# Reshaping a nanobody against an archaeal nucleotidyltransferase

The surface covered by this nanobody consisted of a helix face, an adjoining loop and a neighbouring strand, offering hydrophobic patches, acidic side chains and exposed backbone. It belonged to a nucleotidyltransferase from Candidatus Mancarchaeum acidiphilum. All structures and binding outcomes here were computed, and none was measured in an experiment.

Target sequence: MNTKVYIDDKLAEKWKELAMKRFGYGRGSISKAAEEALSMWVEKEQIVTTAFEKLKEAAIGEKNILALLLFGSYARKEPYHDIDIAIVIESNADKLKVLSIIESSVPEEPRFDFSIFNDMPMNMKSRVLNECIVIYNRKDYDLKEVSSDIIIKWSDIKPIIDSALV

Starting nanobody: QVQLVESGGGSVQAGGSLRLSCAASGSISSFFALGWYRQAPGKQRELVAAIFLSGGLKYADFVKGRFTISRDNAKNTVYLQMNSLKPEDTAVYYCKARGLSPRGGAETAAYWGQGTQVTVSS

Predicted starting complex, target first:
């Protein structure tokens, strides 16, 4: 199957050089390198997709978790290094216990970066809520209302803070 | 500010044993996850074993009962007992700890040791 893609010139030159060193200077060396790279990428994305289901399953089993919010570069559909997850918890929840339960569901994927949403500053809460993909929302937790309240409150406060910083 | 220092690596013949230690500069009871990872030349870093504050243990499939992770809270140390070592176990072994960020707020932090070399001769 032939597929046309744009690749940065410097990356393409280095890629071709390494492909020929690895697979030889004959025909098919570039195609072998491309298939290896794409296979690794597909496998990594499938691992991430599977990990989201494991996170959701762990959250269903833990009453103190109200929501799991995917944010950051992954949620914005950008190239990413880390996969950022904000955890919304009950106000009296044991944070270390919640984090331990969530981490234990995906120990093979070191790229996850977990944060406690409740402890985020208001600007960060608003940014997360504007861009997030909802992995999990406990049925009795009105995430839409909470999100609207936080975003509105931040939009009211930000101009005041910005003018005070002159 | 948390420092992790691995020790106990070295060279052994196949079938031998090693015990890796990871000493933490702070209390390990404050971490929600502790683990061992390894990286062989030309390969990606992979999980070997993890121990969680919740009490759970996780071992990679390749361990097949040969390794045991444990911790000693009084000594602030995490151990990896490695038995029946194979040449395929040759790698740099890294200790990892996960806790709340010391800068406060919402964030968590990961702390890595510098690694210890394990070499298994056939």
């Amino acid at each position: 199957m032939n597929t046309k893609v744009y690749i940065d010139d410097k990356l393409a030159e280095k890629w071709k050089e390494l492909a020929m060193k690895r697979f030889g200077y004959g025909r098919g060396s570039i195609s072998k390198a491309a298939e290896e790279a794409l296979s690794m990428w597909v496998e990594k994305e499938q691992i991430v997709t599977t990990a989201f289901e494991k996170l959701k399953e762990a959250a269903i089993g833990e009453k103190n978790i109200l929501a799991l919010l995917l944010f950051g570069s992954y949620a914005r559909k950008e190239p990413y290094h880390d996969i950022d997850i904000a955890i919304v918890i009950e106000s009296n929840a044991d944070k270390l216990k919640v984090l331990s339960i969530i981490e234990s569901s995906v120990p093979e994927e070191p790229r996850f970066d977990f944060s406690i949403f409740n402890d985020m500053p208001m600007n960060m809460k608003s940014r997360v809520l504007n861009e997030c993909i909802v992995i999990y929302n406990r049925k009795d937790y009105d995430l839409k209302e909470v999100s609207s309240d936080i975003i509105i409150k931040w939009s009211d406060i930000k101009p005041i803070i910005d003018s005070a910083l002159v | 500010q948390v420092q992790l220092v691995e020790s106990g690596g070295g060279s052994v013949q196949a079938g031998g044993s090693l015990r890796l230690s990871c000493a933490a500069s702070g209390s390990i009871s404050s971490f929600f996850a502790l683990g061992w990872y390894r990286q062989a030349p030309g390969k990606q870093r992979e999980l070997v074993a993890a121990i969680f504050l919740s009490g759970g243990l996780k071992y990679a499939d390749f361990v097949k009962g040969r390794f045991t992770i444990s911790r000693d809270n009084a000594k602030n140390t995490v151990y990896l007992q490695m038995n029946s070592l194979k040449p395929e176990d040759t790698a740099v072994y890294y200790c990892k700890a996960r806790g709340l960020s010391p800068r406060g707020g919402a964030e968590t932090a990961a702390y890595w040791g510098q690694g210890t070399q394990v070499t298994v001769s056939s």

Numbering runs sequentially along each chain and follows no antibody scheme. At the start, the binder's F32 lay against target L96, L99, S100 and E103 on the helix, with CDR2 alongside. CDR3 reached the strand at target F114 and I116, while framework residues met the loop at target P107 and E108. Each variant was compared with the parent sequence, meaning the best design up to that point.

## 1. Positions 52, 53, 98 and 100

The first variant combined F to Y at position 52, L to G at 53, R to K at 98 and L to I at 100. It ranked level with the parent sequence, which was kept.

In CDR2, Y52 lost contact with target P107, and G53 gave up packing against target L96. In CDR3, K98 preserved the salt bridge to target E103 and added a hydrogen bond to the target's F112 backbone, while I100 reached target L99 as well as L96. Gains and losses may have cancelled.

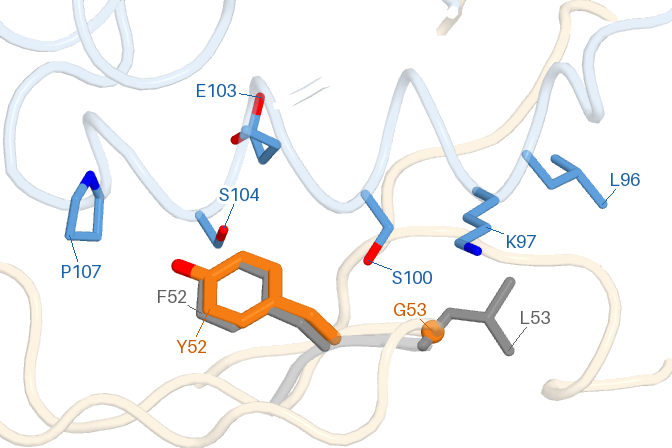
F to Y at position 52 and L to G at 53, with old side chains in gray, new ones in orange, and target residues including L96, S100, E103 and P107 in blue. The close-ups each come from a single predicted structure, whose polar contacts are dashed; a bond that most other predictions lack is treated as absent in the text.

## 2. Position 52

On its own, F to Y at position 52 was predicted to be tolerated, with no real change in rank, and was not adopted. Tyrosine still rested on target E103 and S104 but no longer on P107. The shared aromatic ring probably did most of the work.

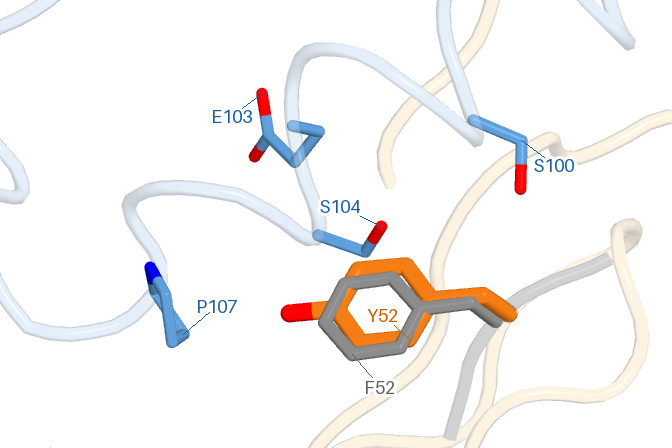
F to Y at position 52, near target S100, E103, S104 and P107.

## 3. Positions 32, 52, 100 and 106

F to D at position 32, F to L at 52, L to I at 100 and A to L at 106 together ranked far worse.

No reliable binding arrangement emerged, so only the old contacts offered clues. Aspartate replaced a ring that had covered target L96 and L99, and could have put negative charge beside target E103. A second ring disappeared at binder position 52. Either loss might have hurt, but the mutations could not be separated.

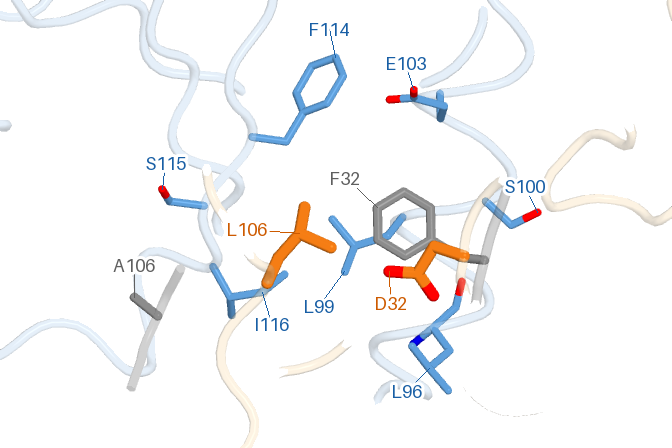
F to D at position 32 and A to L at 106, overlaid on the parent's pose near target L96, L99, E103 and I116.

## 4. Position 54

Changing S to H at position 54 in CDR2 was predicted to be advantageous, and this variant became the parent sequence.

Serine had hydrogen bonded to target S100 through both backbone and side chain. Histidine kept both bonds and also packed against target S100 and I101. Its ring can supply a polar partner and a flat surface at once, which plausibly suited a hydroxyl next to a hydrophobic residue.

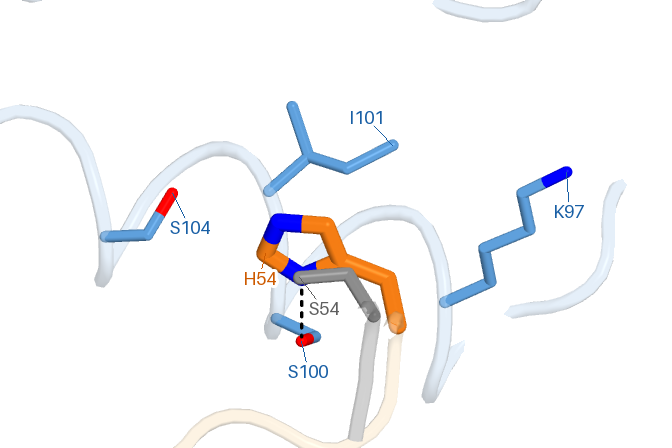
S to H at position 54, beside target K97, S100, I101 and S104.

## 5. Positions 100 and 108

Pairing L to V at position 100 with T to R at 108 gave a variant that was greatly inferior by the score.

In this parent, binder L100 touched target L96 and L99, whereas valine reached only L96. Binder T108 had packed against target L99 and F114 and hydrogen bonded to the F114 backbone. Arginine traded all that for a salt bridge to target D113. Binder A106 also lost its backbone bond to target I116, suggesting that CDR3 had been displaced from the strand and that a new charge pair was poor compensation.

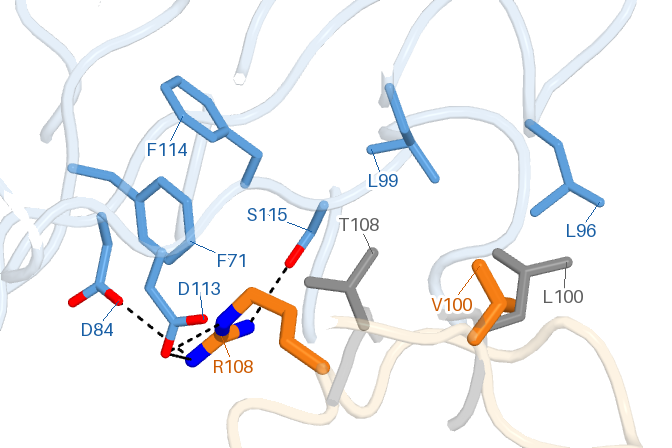
T to R at position 108 and L to V at 100, with target L96, L99, D113 and F114.

## 6. Position 52

F to L at position 52, made alone, was predicted to be severely damaging. Phenylalanine had spanned target E103, S104 and P107, but with leucine the complex could not be modelled with confidence.

Since tyrosine had been tolerated, the site appeared to need a broad, flat ring more than hydrophobicity alone. This mutation might also have been enough to sink variant 3.

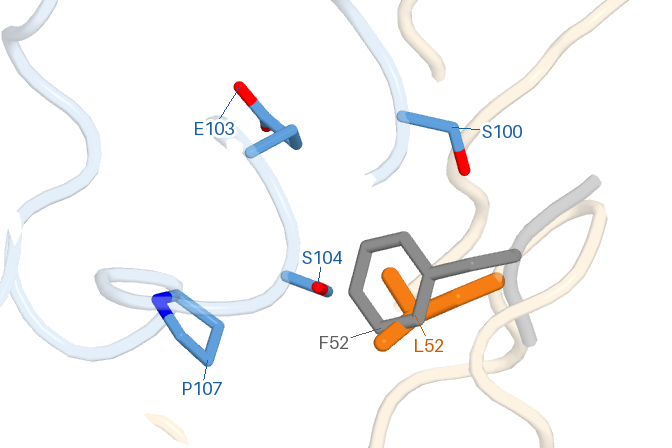
F to L at position 52, near target E103, S104 and P107.

## 7. Positions 98, 104, 105 and 107

This CDR3 variant carried R to K at position 98, G to N at 104, G to P at 105 and E to G at 107. It was superior by the score, and all four mutations entered the parent sequence.

The contacts did little to explain the gain. Lysine kept arginine's salt bridge to target E103, binder position 104 still had no consistent partner, and binder positions 105 and 107 only grazed the target. Proline may have stiffened the loop, or losing glutamate may have helped near an acidic surface, but neither was tested alone.

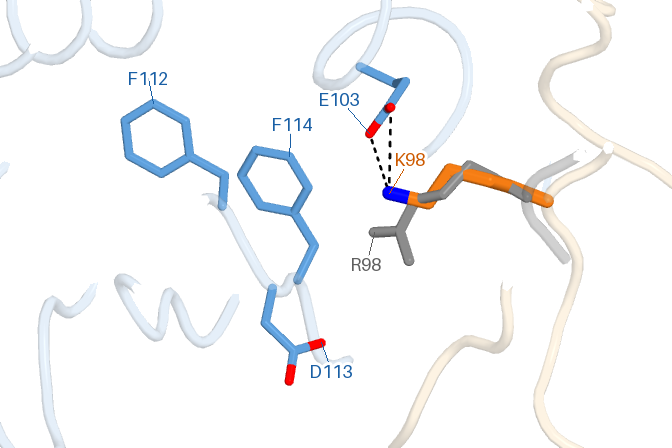
R to K at position 98, with target E103, F112, D113 and F114.

## 8. Positions 31 and 52

F to I at position 31 together with F to Y at 52 ranked better, and both were carried forward.

Binder position 31, in CDR1, made no lasting target contact before or after. Y52 added target S100 to its packing on E103 and S104. Nearby, binder Y37 gained a hydrogen bond to target E108, and binder K58 gained one to the target's E103 backbone. Binder L47 and K58 left target P107, and binder F32 lost its backbone bond to target S100.

The nanobody seemed to have settled slightly differently. Tyrosine alone had been neutral in an earlier parent, so the gain could have depended on I31 or on the intervening mutations.

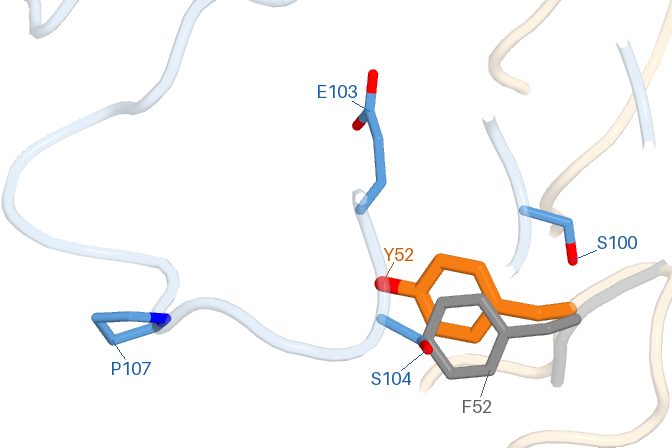
F to Y at position 52, against target S100, E103 and S104.

## 9. Position 54

With H to N at position 54, the design ranked worse. Asparagine held none of histidine's contacts with target S100 and I101, and neighbouring binder L53 lost its backbone bond to target S100. Binder Y37 also let go of target E108.

Both serine and histidine had bonded here, so polarity alone seemed insufficient. The geometry of the polar group probably mattered too.

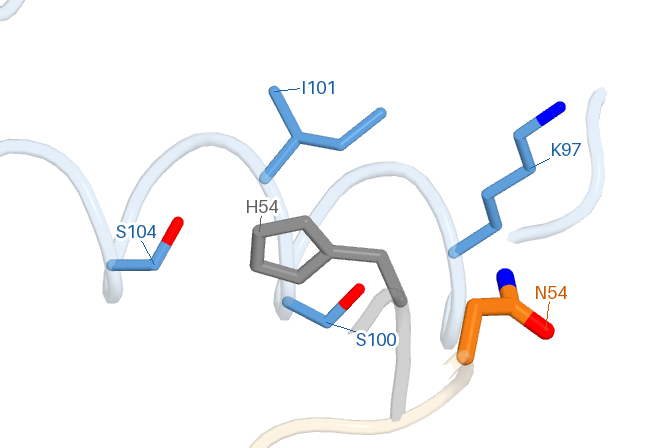
H to N at position 54, near target S100 and I101.

## 10. Position 98

The mutation K to A at position 98 was predicted to be damaging. Lysine had packed against target E103 and formed a salt bridge with it, while alanine scarcely reached it. Hydrogen bonds from binder Y37 and K58 disappeared as well.

Arginine and lysine had both served here, pointing to a need for a long, positively charged side chain opposite the glutamate.

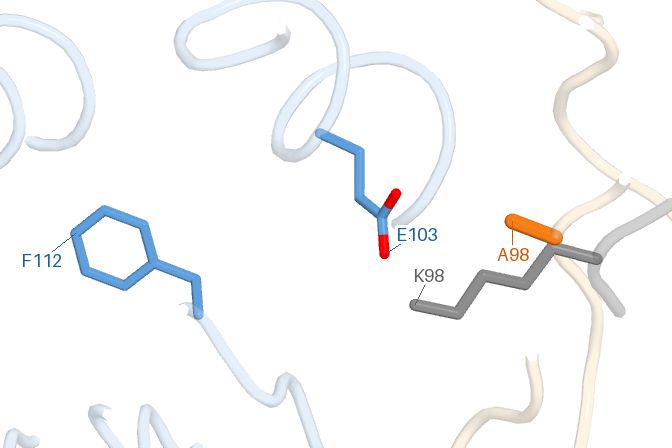
K to A at position 98, with target E103 and F112.

## 11. Positions 54, 56, 98 and 105

H to S at position 54, G to V at 56, K to R at 98 and P to S at 105 left the score essentially unchanged, so the parent sequence stayed.

Serine at binder position 54 now reproduced histidine's contacts, including the packing on target I101, and R98 maintained the salt bridge to target E103. Binder V56 newly touched target S104, and binder S105 bonded to the target's D119 backbone. These additions may have offset giving up histidine, or histidine may have mattered less in this setting.

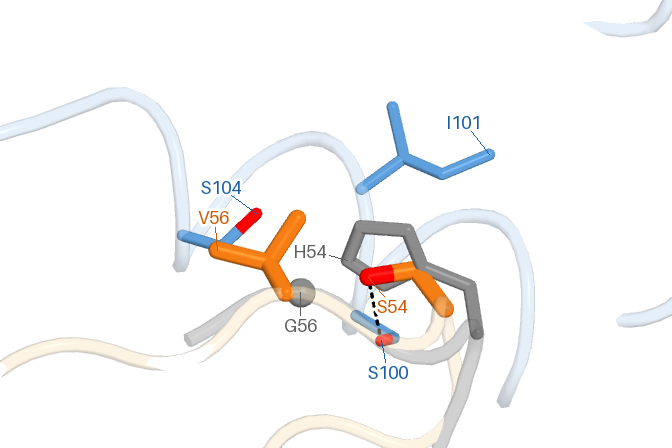
H to S at position 54 and G to V at 56, beside target S100, I101 and S104.

## 12. Position 100

Replacing L with P at position 100 was inferior by the score. Proline still touched target L96, so the local contact did not explain the drop.

Elsewhere, binder Y37 and L47 lost target E108, and binder Y52 lost target S100. Proline restricts the backbone and lacks an amide hydrogen, so it may have reshaped CDR3 and shifted the whole binder.

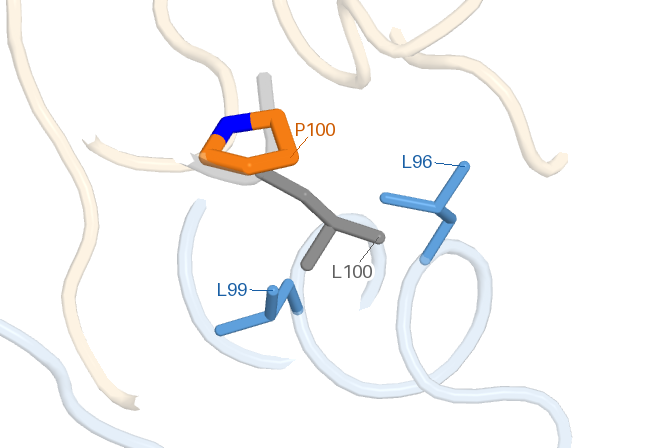
L to P at position 100, near target L96 and L99.

## 13. Positions 29, 96, 100 and 106

A variant with S to D at position 29, K to F at 96, L to F at 100 and A to P at 106 ranked worse.

Binder position 29 remained peripheral, and position 96 lost its faint contact with target E108. Binder F100 moved off target L96 onto K95, L99 and I116, while P106 retained alanine's contacts, including the backbone bond to target I116. Hydrogen bonds from binder Y37 and K58 were lost again. The bulkier ring may have disturbed the fit, though no single mutation could be blamed.

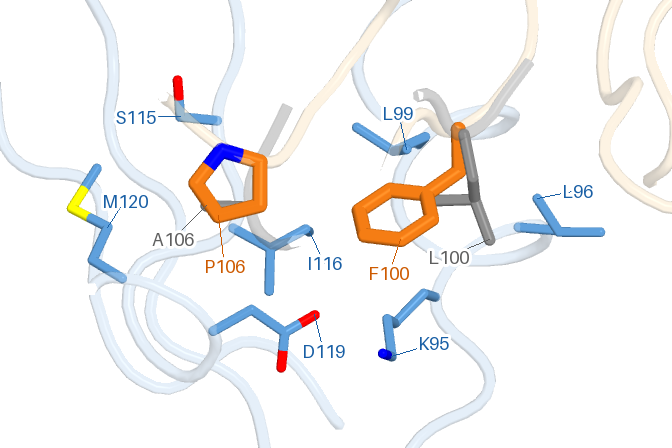
A to P at position 106 and L to F at 100, with target K95, L96, L99, I116 and M120.

## 14. Positions 32, 52, 53 and 100

Combining F to W at position 32, Y to F at 52, L to Q at 53 and L to G at 100 was predicted to be strongly damaging.

Tryptophan covered the same target residues as binder F32 had, and F52 exchanged target S100 for P107. Binder Q53 and G100, however, both lost the packing that their leucines had made on target L96. Uncovering this hydrophobic residue from two sides was a plausible cause, although the larger tryptophan could also have contributed.

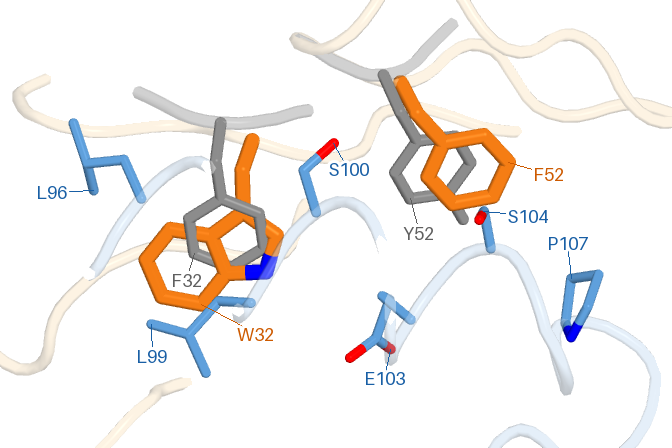
F to W at position 32 and Y to F at 52, near target L96, L99, S100, E103 and P107.

## 15. Position 106

A to Y at position 106 was predicted to be tolerated but no better, and alanine was retained. Tyrosine kept the backbone bond to target I116 and the packing on D119 and M120, and extended to target P121 and M124.

The extra contact brought no gain. Alanine, proline and tyrosine all made the same backbone bond, suggesting that the main chain mattered most here.

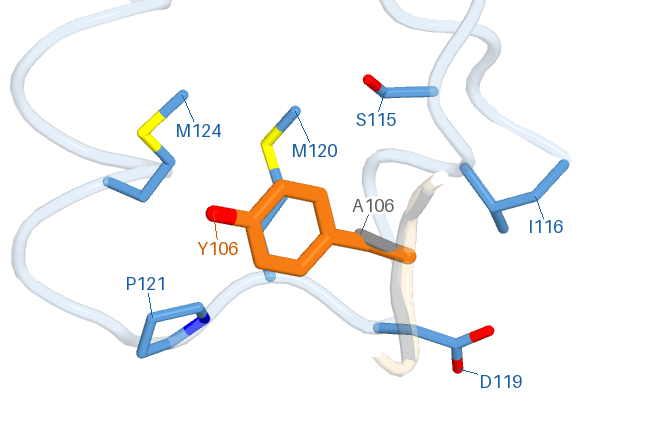
A to Y at position 106, with target I116, D119, M120, P121 and M124.

## What this target wants from a binder

The best design was variant 8, which ranked far better than the start and had a confidently predicted interface. It carried I31, Y52, H54, K98, N104, P105 and G107.

Final nanobody: QVQLVESGGGSVQAGGSLRLSCAASGSISSIFALGWYRQAPGKQRELVAAIYLHGGLKYADFVKGRFTISRDNAKNTVYLQMNSLKPEDTAVYYCKAKGLSPRNPAGTAAYWGQGTQVTVSS

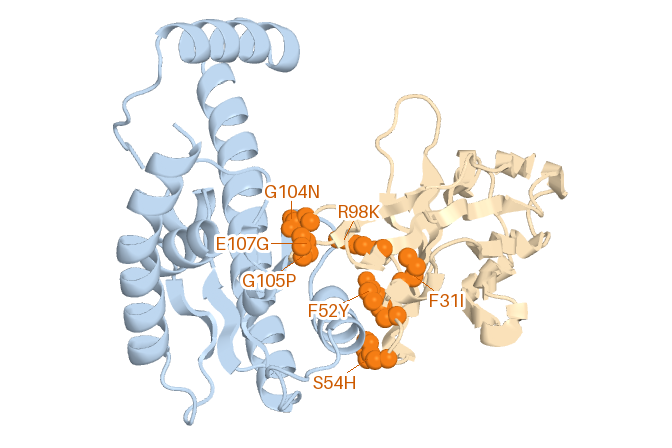
The final complex, with the target in pale blue, the binder in pale orange, and side chains that differ from the start as orange spheres.

The predictions favored a binder built around the target helix. The clearest needs were an aromatic ring at binder position 52, over target E103 and S104, and lysine or arginine at 98 to pair with target E103. At binder position 54 they favored histidine, with serine a workable alternative, bonding to target S100. Hydrophobic cover of target L96 and L99 came from binder F32, L53 and L100, though the evidence for these came mostly from combined mutations.

At the edges, the best model kept binder A106 bonded to the target's I116 backbone, a compact T108 against target L99, and hydrogen bonds from binder Y37 and K58 to the target loop and helix end. The single mutations to avoid were leucine at binder position 52, asparagine at 54, alanine at 98 and proline at 100. Combinations that uncovered target L96 or pulled CDR3 off the strand also fared badly, and extra contacts at the rim did not by themselves improve predicted binding.